# Shaping a minibinder for a Pirellulaceae carboxypeptidase regulatory-like domain-containing protein

Target sequence: MLAGCEEAKPGLKGVQGKVTVDGQPAPEGSQVSFNLVGGSYSFTTRTSATGEYSYLPPPQAPLEAGEYEVAVLPPPSQTTTDETGLSIEVKTKGAPKNYGKFSDPKSSGIKATLGGEVITLDIAVET

Starting binder: MSLVEKLFYKYFQDLSPEEFEEFLEFFEYVVENNGLKIETEKDVRWFIKNFSSQIEQFLKALKAQ

Computed backbone of the complex, before any changes:
């Protein structure tokens, strides 16, 4: 395996990087959504316990080349029951309920060009 | 079948048994190589929503054979 800075190869990750939230690694399972501009193609990956993420396209569904708008969402919600018996969403420690403008690809201000060589995209979310 | 496999079977009733096994291989590839944890009904719904493009590409390629 190459160190990732020589040339793009078939089957390599399309994107990799690290997500921080207010300077700390994003909570494990934070969602990083890539949405093709001018089309409907998208994919979502999740951060590790250290805030790192990557996306390796499956051979049956190759990455579509182009410009992407990026969103970061908190880990999929957990639910619990409050004192009245109503289900409520539980905020994961260190993860706000959403990340404001960063949770909408059209408002995040984060863009990436994918489909060529593997890129590194580090994302800093501010809440 | 596992819970996850039964749930996918309900979403993809139009696939032949052979085609459904190919879908499961595609699904497992995506999960294993992208660090996903798909274990509950909520996870299955999340996957179908968030990987709809990849599922569509897979199905088109499968049917074009």
């Amino acid at each position: 395996m190459l160190a990732g800075c020589e040339e793009a190869k078939p089957g390599l990750k399309g994107v990799q990087g690290k997500v921080t939230v207010d300077g700390q690694p994003a909570p494990e399972g934070s969602q990083v959504s890539f949405n093709l501009v001018g089309g409907s193609y998208s994919f979502t990956t999740r951060t590790s316990a250290t805030g790192e993420y990557s996306y390796l396209p499956p051979p049956q569904a190759p990455l579509e080349a182009g410009e992407y708008e990026v969103a970061v969402l908190p880990p999929p919600s957990q639910t619990t029951t409050d004192e009245t018996g109503l289900s409520i969403e539980v905020k994961t420690k260190g993860a706000p309920k959403n990340y404001g403008k960063f949770s909408d690809p059209k408002s995040s201000g984060i863009k990436a060009t994918l489909g060529g060589e593997v890129i590194t995209l580090d994302i800093a979310v501010e809440t | 079948m596992s819970l996850v496999e039964k749930l996918f079977y309900k979403y993809f009733q139009d696939l032949s048994p052979e085609e459904f096994e190919e879908f499961l291989e595609f699904f497992e590839y995506v999960v294993e190589n992208n660090g996903l944890k798909i274990e509950t009904e909520k996870d299955v719904r999340w996957f179908i929503k968030n990987f709809s493009s990849q599922i569509e590409q897979f199905l088109k390629a499968l049917k074009a054979q």

Every structure and outcome here comes from computational prediction, and no affinity has been measured.

## Helices 2 and 3

Problem: Binder K42 grazes target S77. Binder S53 and Q57 both rest on target Y41 and hydrogen-bond to the target backbone, at S42 and P62 respectively, and Q57 also touches target A61. What does K42->H + S53->H + Q57->Y do?

Solution: The variant is predicted to be very harmful, with no reliable docking position. The new rings may crowd the surface or disrupt the backbone hydrogen bonds, but no single replacement can be blamed. The starting binder remains the working design.

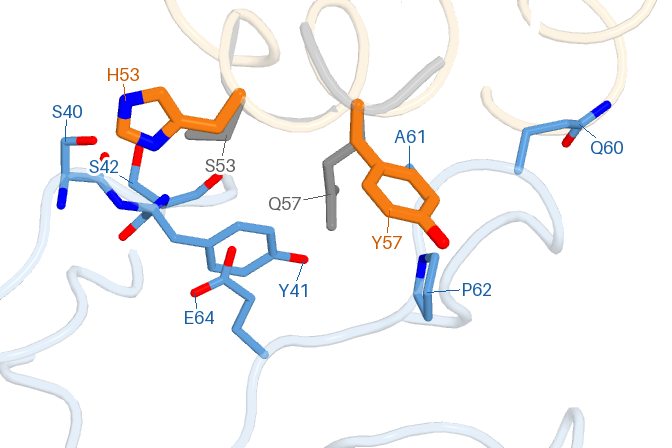
Q57->Y and S53->H, overlaid on the earlier pose near target Y41, S42 and P62, with old side chains gray, new ones orange and target residues blue. Dashes in these pictures mark polar contacts in a single prediction; a bond that most other predictions lack is treated as absent in the text.

Problem: In helix 2, binder N33 lies against target L56. How does N33->V fare?

Solution: It is predicted to be helpful and enters the working design. V33 still touches L56, and a nonpolar side chain probably suits that leucine better than an amide does. Elsewhere, binder N34 gains a hydrogen bond to target S54, binder L36 meets target T45, and binder D43 forms a salt bridge with target R46.

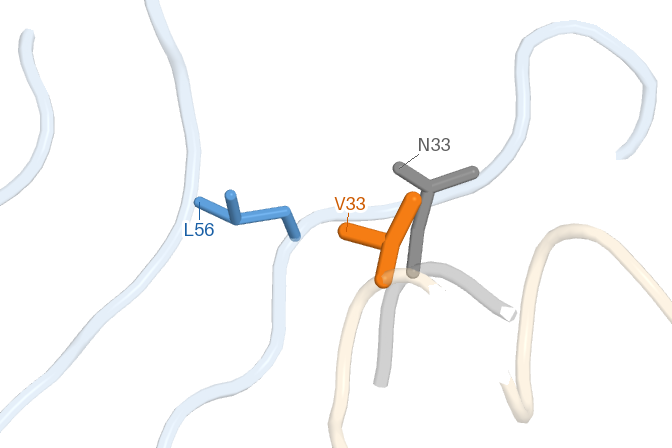
N33->V beside target L56.

Problem: Binder F26, also in helix 2, leans on target P58 and Q60. What follows from F26->R?

Solution: The prediction is a very harmful change, leaving no dependable model of the complex. Proline offers a nonpolar face to an aromatic ring, and a flexible, charged arginine is probably a poor substitute there. F26 stays.

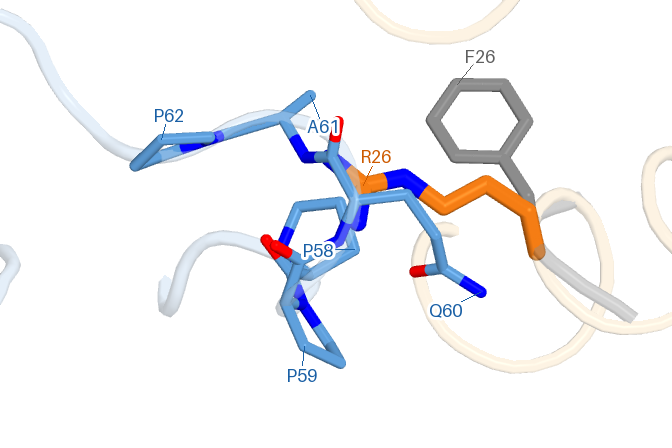
F26->R, overlaid on the earlier pose near target P58, P59 and Q60.

## The middle of helix 3

Problem: Binder Q54 touches target Y41 and A61, hydrogen-bonding to Y41 and the backbone of target S42. What happens with Q54->D?

Solution: This is predicted to be very harmful, and the binder finds no convincing placement. Aspartate is shorter, cannot donate a side-chain hydrogen bond, and would likely bury a negative charge among aromatic rings and prolines. The working design keeps Q54.

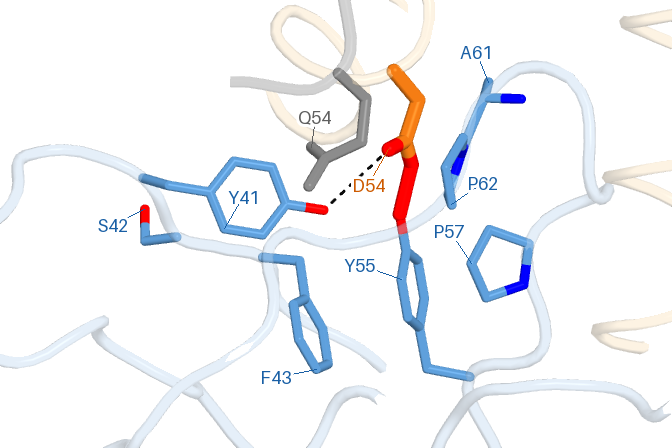
Q54->D among target Y41, S42, F43 and Y55.

Problem: Take the same binder Q54, with its hydrogen bonds to target Y41 and S42. What about Q54->M?

Solution: Methionine is predicted to be helpful and is carried forward. M54 gives up those bonds and settles against target Y55, P57 and P58, suggesting that nonpolar contact is worth more here. Binder N34 adds a hydrogen bond to the backbone of target Y55, while binder F26 and Y29 lose touch with target Q60 and P59, respectively.

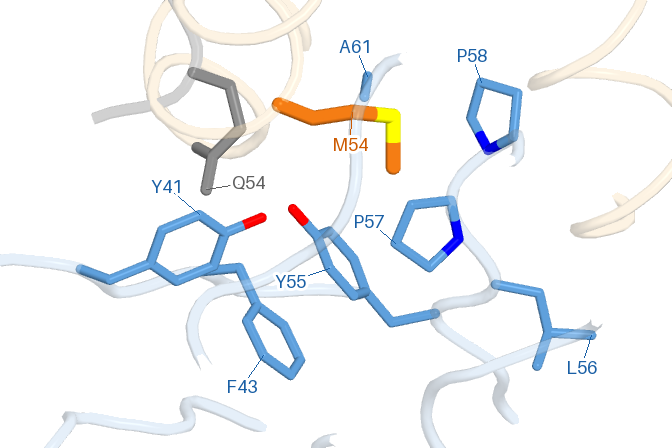
Q54->M near target Y55, P57 and P58.

## The N-terminus

Problem: Binder M1 has no lasting contact with the target. Does M1->S matter?

Solution: It is predicted to be harmless, with no gain either. S1 makes no lasting contact, so the interface probably registers little difference. M1 is retained.

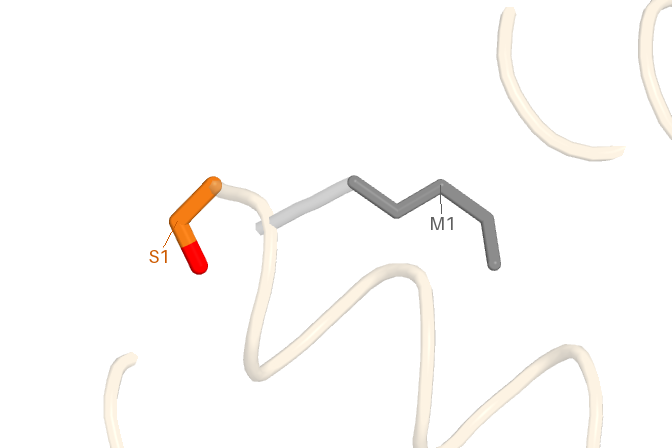
M1->S, with the old binder overlaid on the new pose and no target residue close enough to draw.

## Along helix 3

Problem: Binder W46 hydrogen-bonds to target Q31 and lies against target T45 and R46. Given that positively charged arginine, what comes of W46->D?

Solution: The replacement is predicted to be very harmful and is dropped. D46 holds no stable contact and the binder shifts. Binder N34 loses target Y55, binder K37 loses its backbone hydrogen bond to target R46, and binder K49 ends up near that arginine's like charge. The broad indole probably anchors this region in a way a small carboxylate cannot.

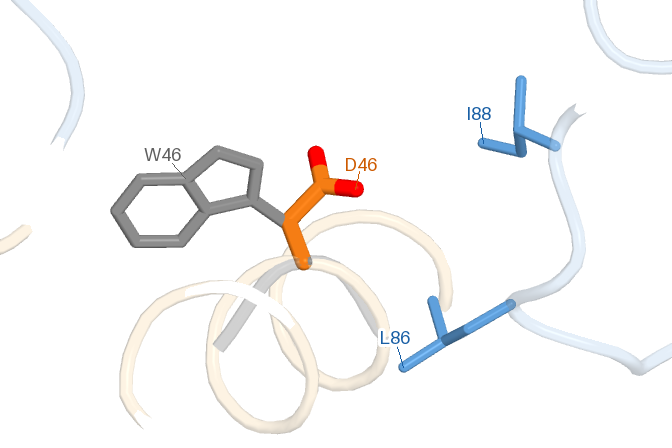
W46->D, with the old binder overlaid on the new pose and target L86 and I88 drawn.

Problem: Binder Q57 now touches only target A61. What is the effect of Q57->K?

Solution: The modelled effect is harmless, and the working design keeps Q57. K57 reaches target Y41, A61 and P62 and forms a salt bridge with target E64, while binder K42 gains a hydrogen bond to the backbone of target S77. These additions bring no clear benefit, perhaps because water competes well for surface charges.

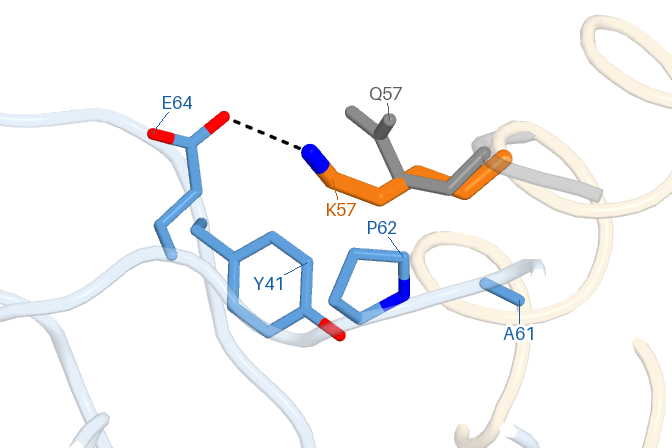
Q57->K near target Y41, A61, P62 and E64.

Problem: Next door, binder E56 has no persistent partner on the target. What does E56->D change?

Solution: Very little, as it is predicted to be harmless. D56 keeps the charge and likewise stays clear of the target, which probably explains the tie. E56 remains.

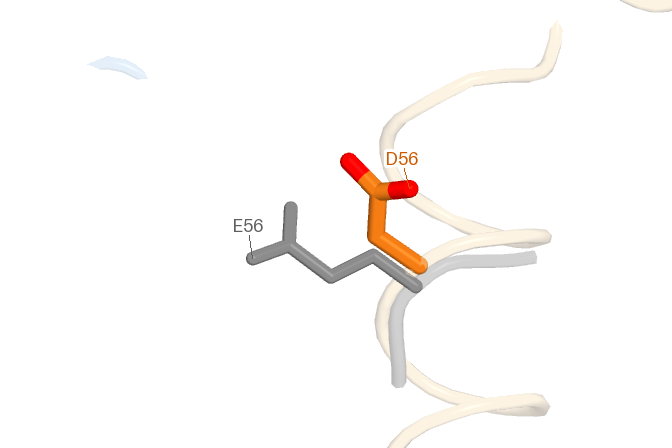
E56->D, with no target residue close enough to draw.

Problem: Binder F51 rests on target T45 and Y55, binder M54 on target Y55, P57 and P58, and binder Q57 on target A61. How does F51->L + M54->P + Q57->K compare?

Solution: The combination is predicted to be helpful, and all three replacements join the working design. L51 keeps contact with target Y55, and P54 nestles among target Y41, F43 and Y55. K57 hydrogen-bonds to the backbone of target P62 and pairs with target E64, and binder K42 bonds to the backbone of target S77.

Proline often strains a helix, but its ring also sits well against aromatic side chains, which may matter more here. Since Q57->K alone made no clear difference, the gain probably involves the other replacements, though neither is tested separately.

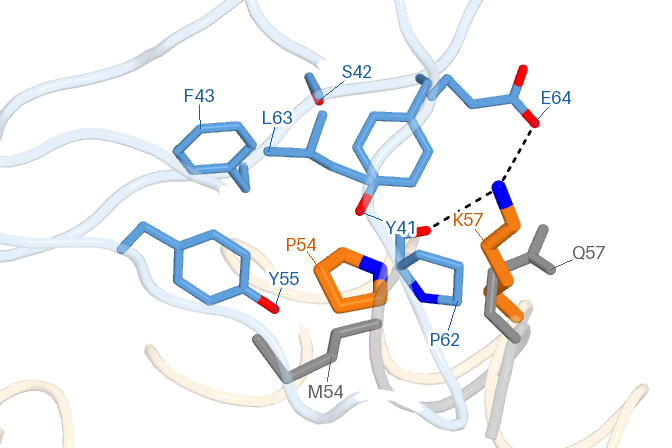
M54->P and Q57->K near target Y41, F43, Y55, P62 and E64.

Problem: Binder K57 touches target A61 and P62, bonds to the P62 backbone and forms a salt bridge with target E64. What results from K57->M?

Solution: Methionine is predicted to be harmless but no improvement, so K57 stays. M57 lies against target Y41 and A61 without the polar links. Nonpolar contact may compensate, and the salt bridge again looks optional.

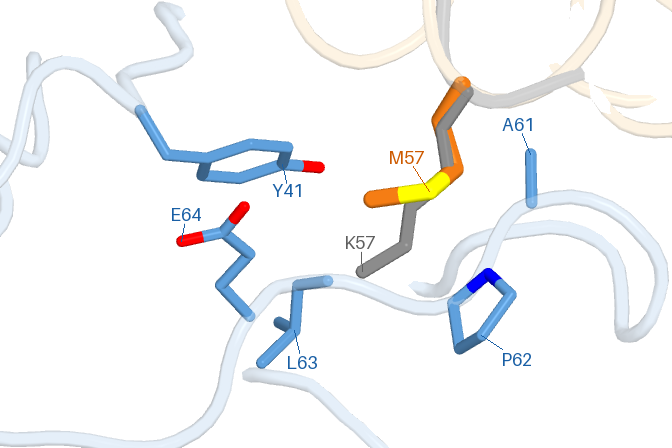
K57->M near target Y41, A61, P62 and E64.

Problem: Binder K42 and S53 hydrogen-bond to the target backbone at S77 and S42, respectively. S53 also touches target Y41, and binder P54 sits among target Y41, F43 and Y55. Where does K42->H + S53->I + P54->I lead?

Solution: It leads to a variant predicted to be very harmful, which is set aside. H42 keeps the bond to target S77. I53 still touches target Y41 but loses the S42 bond, and I54 trades the aromatic cluster for target P57. Binder K57 also loses target P62. The branched isoleucines may fit poorly despite being nonpolar, but the individual effects cannot be separated.

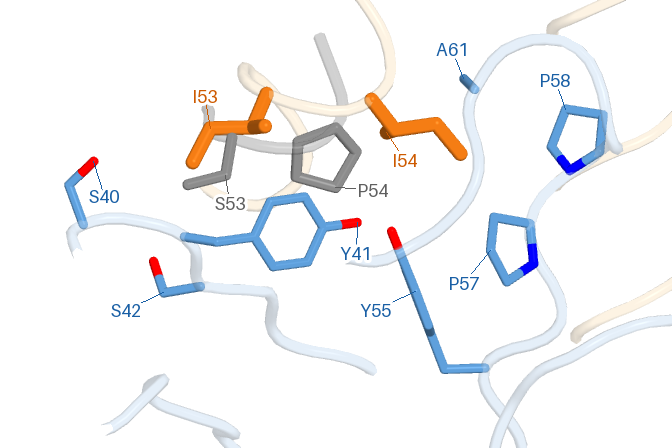
P54->I and S53->I near target Y41, S42, Y55 and P57.

## The target's proline-rich loop

Problem: Binder Y29 rests on target P58. What happens when Y29->F removes its hydroxyl?

Solution: The loss is predicted to be harmless. F29 touches target P57 and P58, and binder L51 picks up target F43, without a clear gain. The ring appears to matter more than the hydroxyl. The working design keeps Y29.

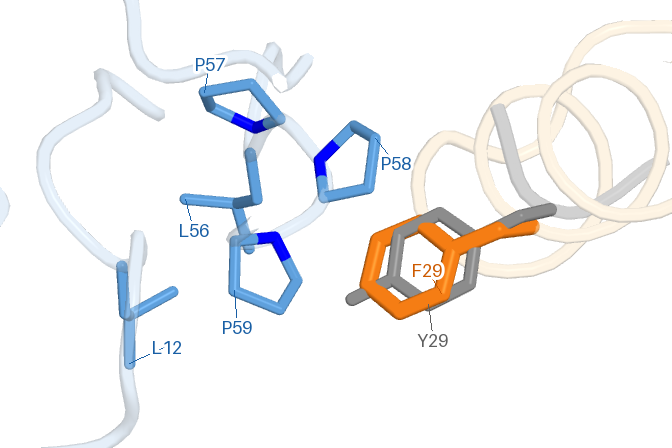
Y29->F beside target P57, P58 and P59.

Problem: Binder A61, in helix 3, only brushes target Q60. What does the larger side chain of A61->L do?

Solution: This too is predicted to be harmless, and it is not adopted. L61 merely skims target Q60, A61 and P62, probably burying too little surface to matter.

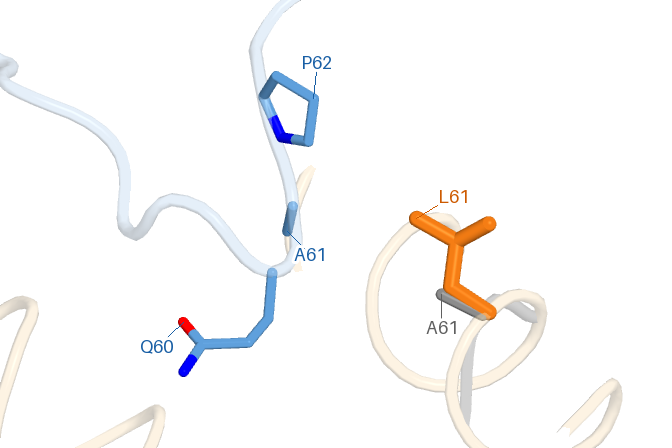
Binder A61->L near target Q60, A61 and P62, with the old binder overlaid on the new pose.

Problem: Binder V30 sits on target P58, and binder I38 grazes target R46. Binder K57 touches target A61, bonds to the backbone of target P62 and pairs with target E64. What is the outcome of V30->F + I38->V + K57->E?

Solution: Together they are predicted to be very harmful, and none is kept. F30 spreads over target Y55, P57 and P58, V38 has no lasting contact, and E57 retains only target A61. Binder P54 loses target Y41 and F43, and binder F58 loses target Q60. The bulky F30 may displace helix 3, and E57 may be repelled by E64, but this variant isolates neither explanation.

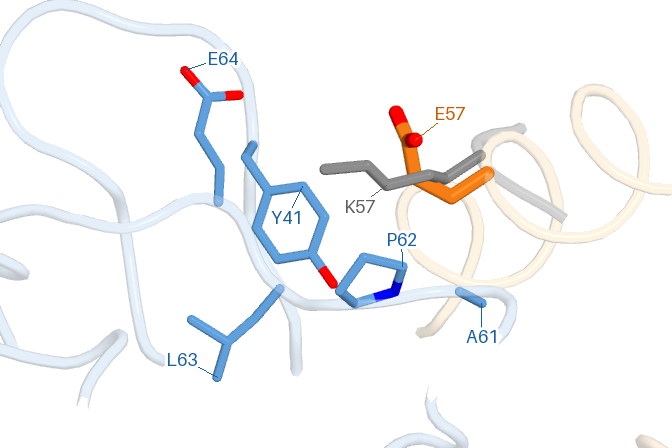
K57->E near target A61, P62 and E64.

## The loop between helices 2 and 3

Problem: Binder L36 lies against target T45 and R46. How does L36->T turn out?

Solution: Threonine is predicted to be harmful, so L36 stays. T36 hardly reaches either residue, and binder W46 also loses target T45. Leucine's longer nonpolar side chain probably covers the threonine and the arginine's hydrocarbon stem better.

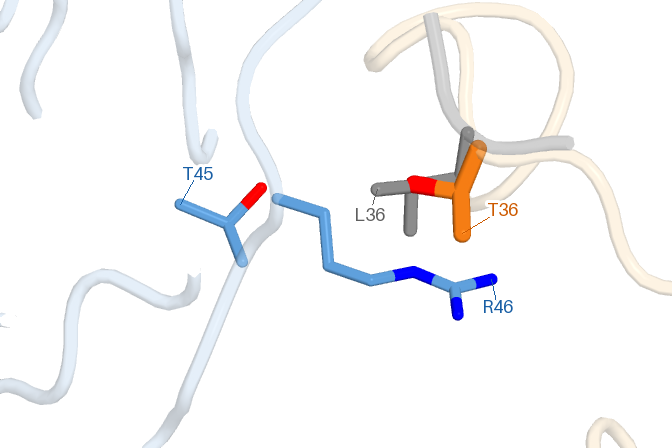
L36->T beside target T45 and R46.

## What this target wants from a binder

The best design carries N33->V + F51->L + M54->P + Q57->K, and its predicted interface is confident and far better than that of the start.

Final binder: MSLVEKLFYKYFQDLSPEEFEEFLEFFEYVVEVNGLKIETEKDVRWFIKNLSSPIEKFLKALKAQ

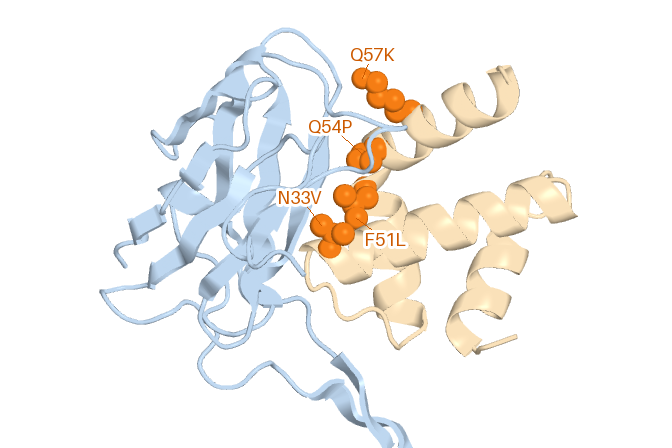
The final complex, with the target pale blue, the binder pale orange and side chains that differ from the start as orange spheres.

The predictions favor nonpolar cover for target L56 and P58. Helix 2 supplies it with an aromatic F26, either tyrosine or phenylalanine at 29, and valines at 30 and 33. Around target Q31 and T44 to R46, they favor the large indole of binder W46, supported by a leucine at 36.

At binder position 54, they favor a nonpolar side chain that fits against target Y55 and its neighbors: methionine, or proline in the company of L51 and K57. Isoleucine fares badly in the one combination tried.

Polar contacts complete the modelled interface. Binder N34, N50 and S53 hydrogen-bond to the target's strands, and binder K37 and D43 pair with target E28 and R46, although none is tested alone. Binder position 57 tolerates glutamine, lysine or methionine, and the replacements tried at 1, 56 and 61 change little.

The predictions argue against arginine at binder position 26, aspartate at 46 or 54, and threonine at 36. They also suggest caution with bulk at 30 or 53 and with tyrosine or glutamate at 57, though that evidence comes only from combined replacements.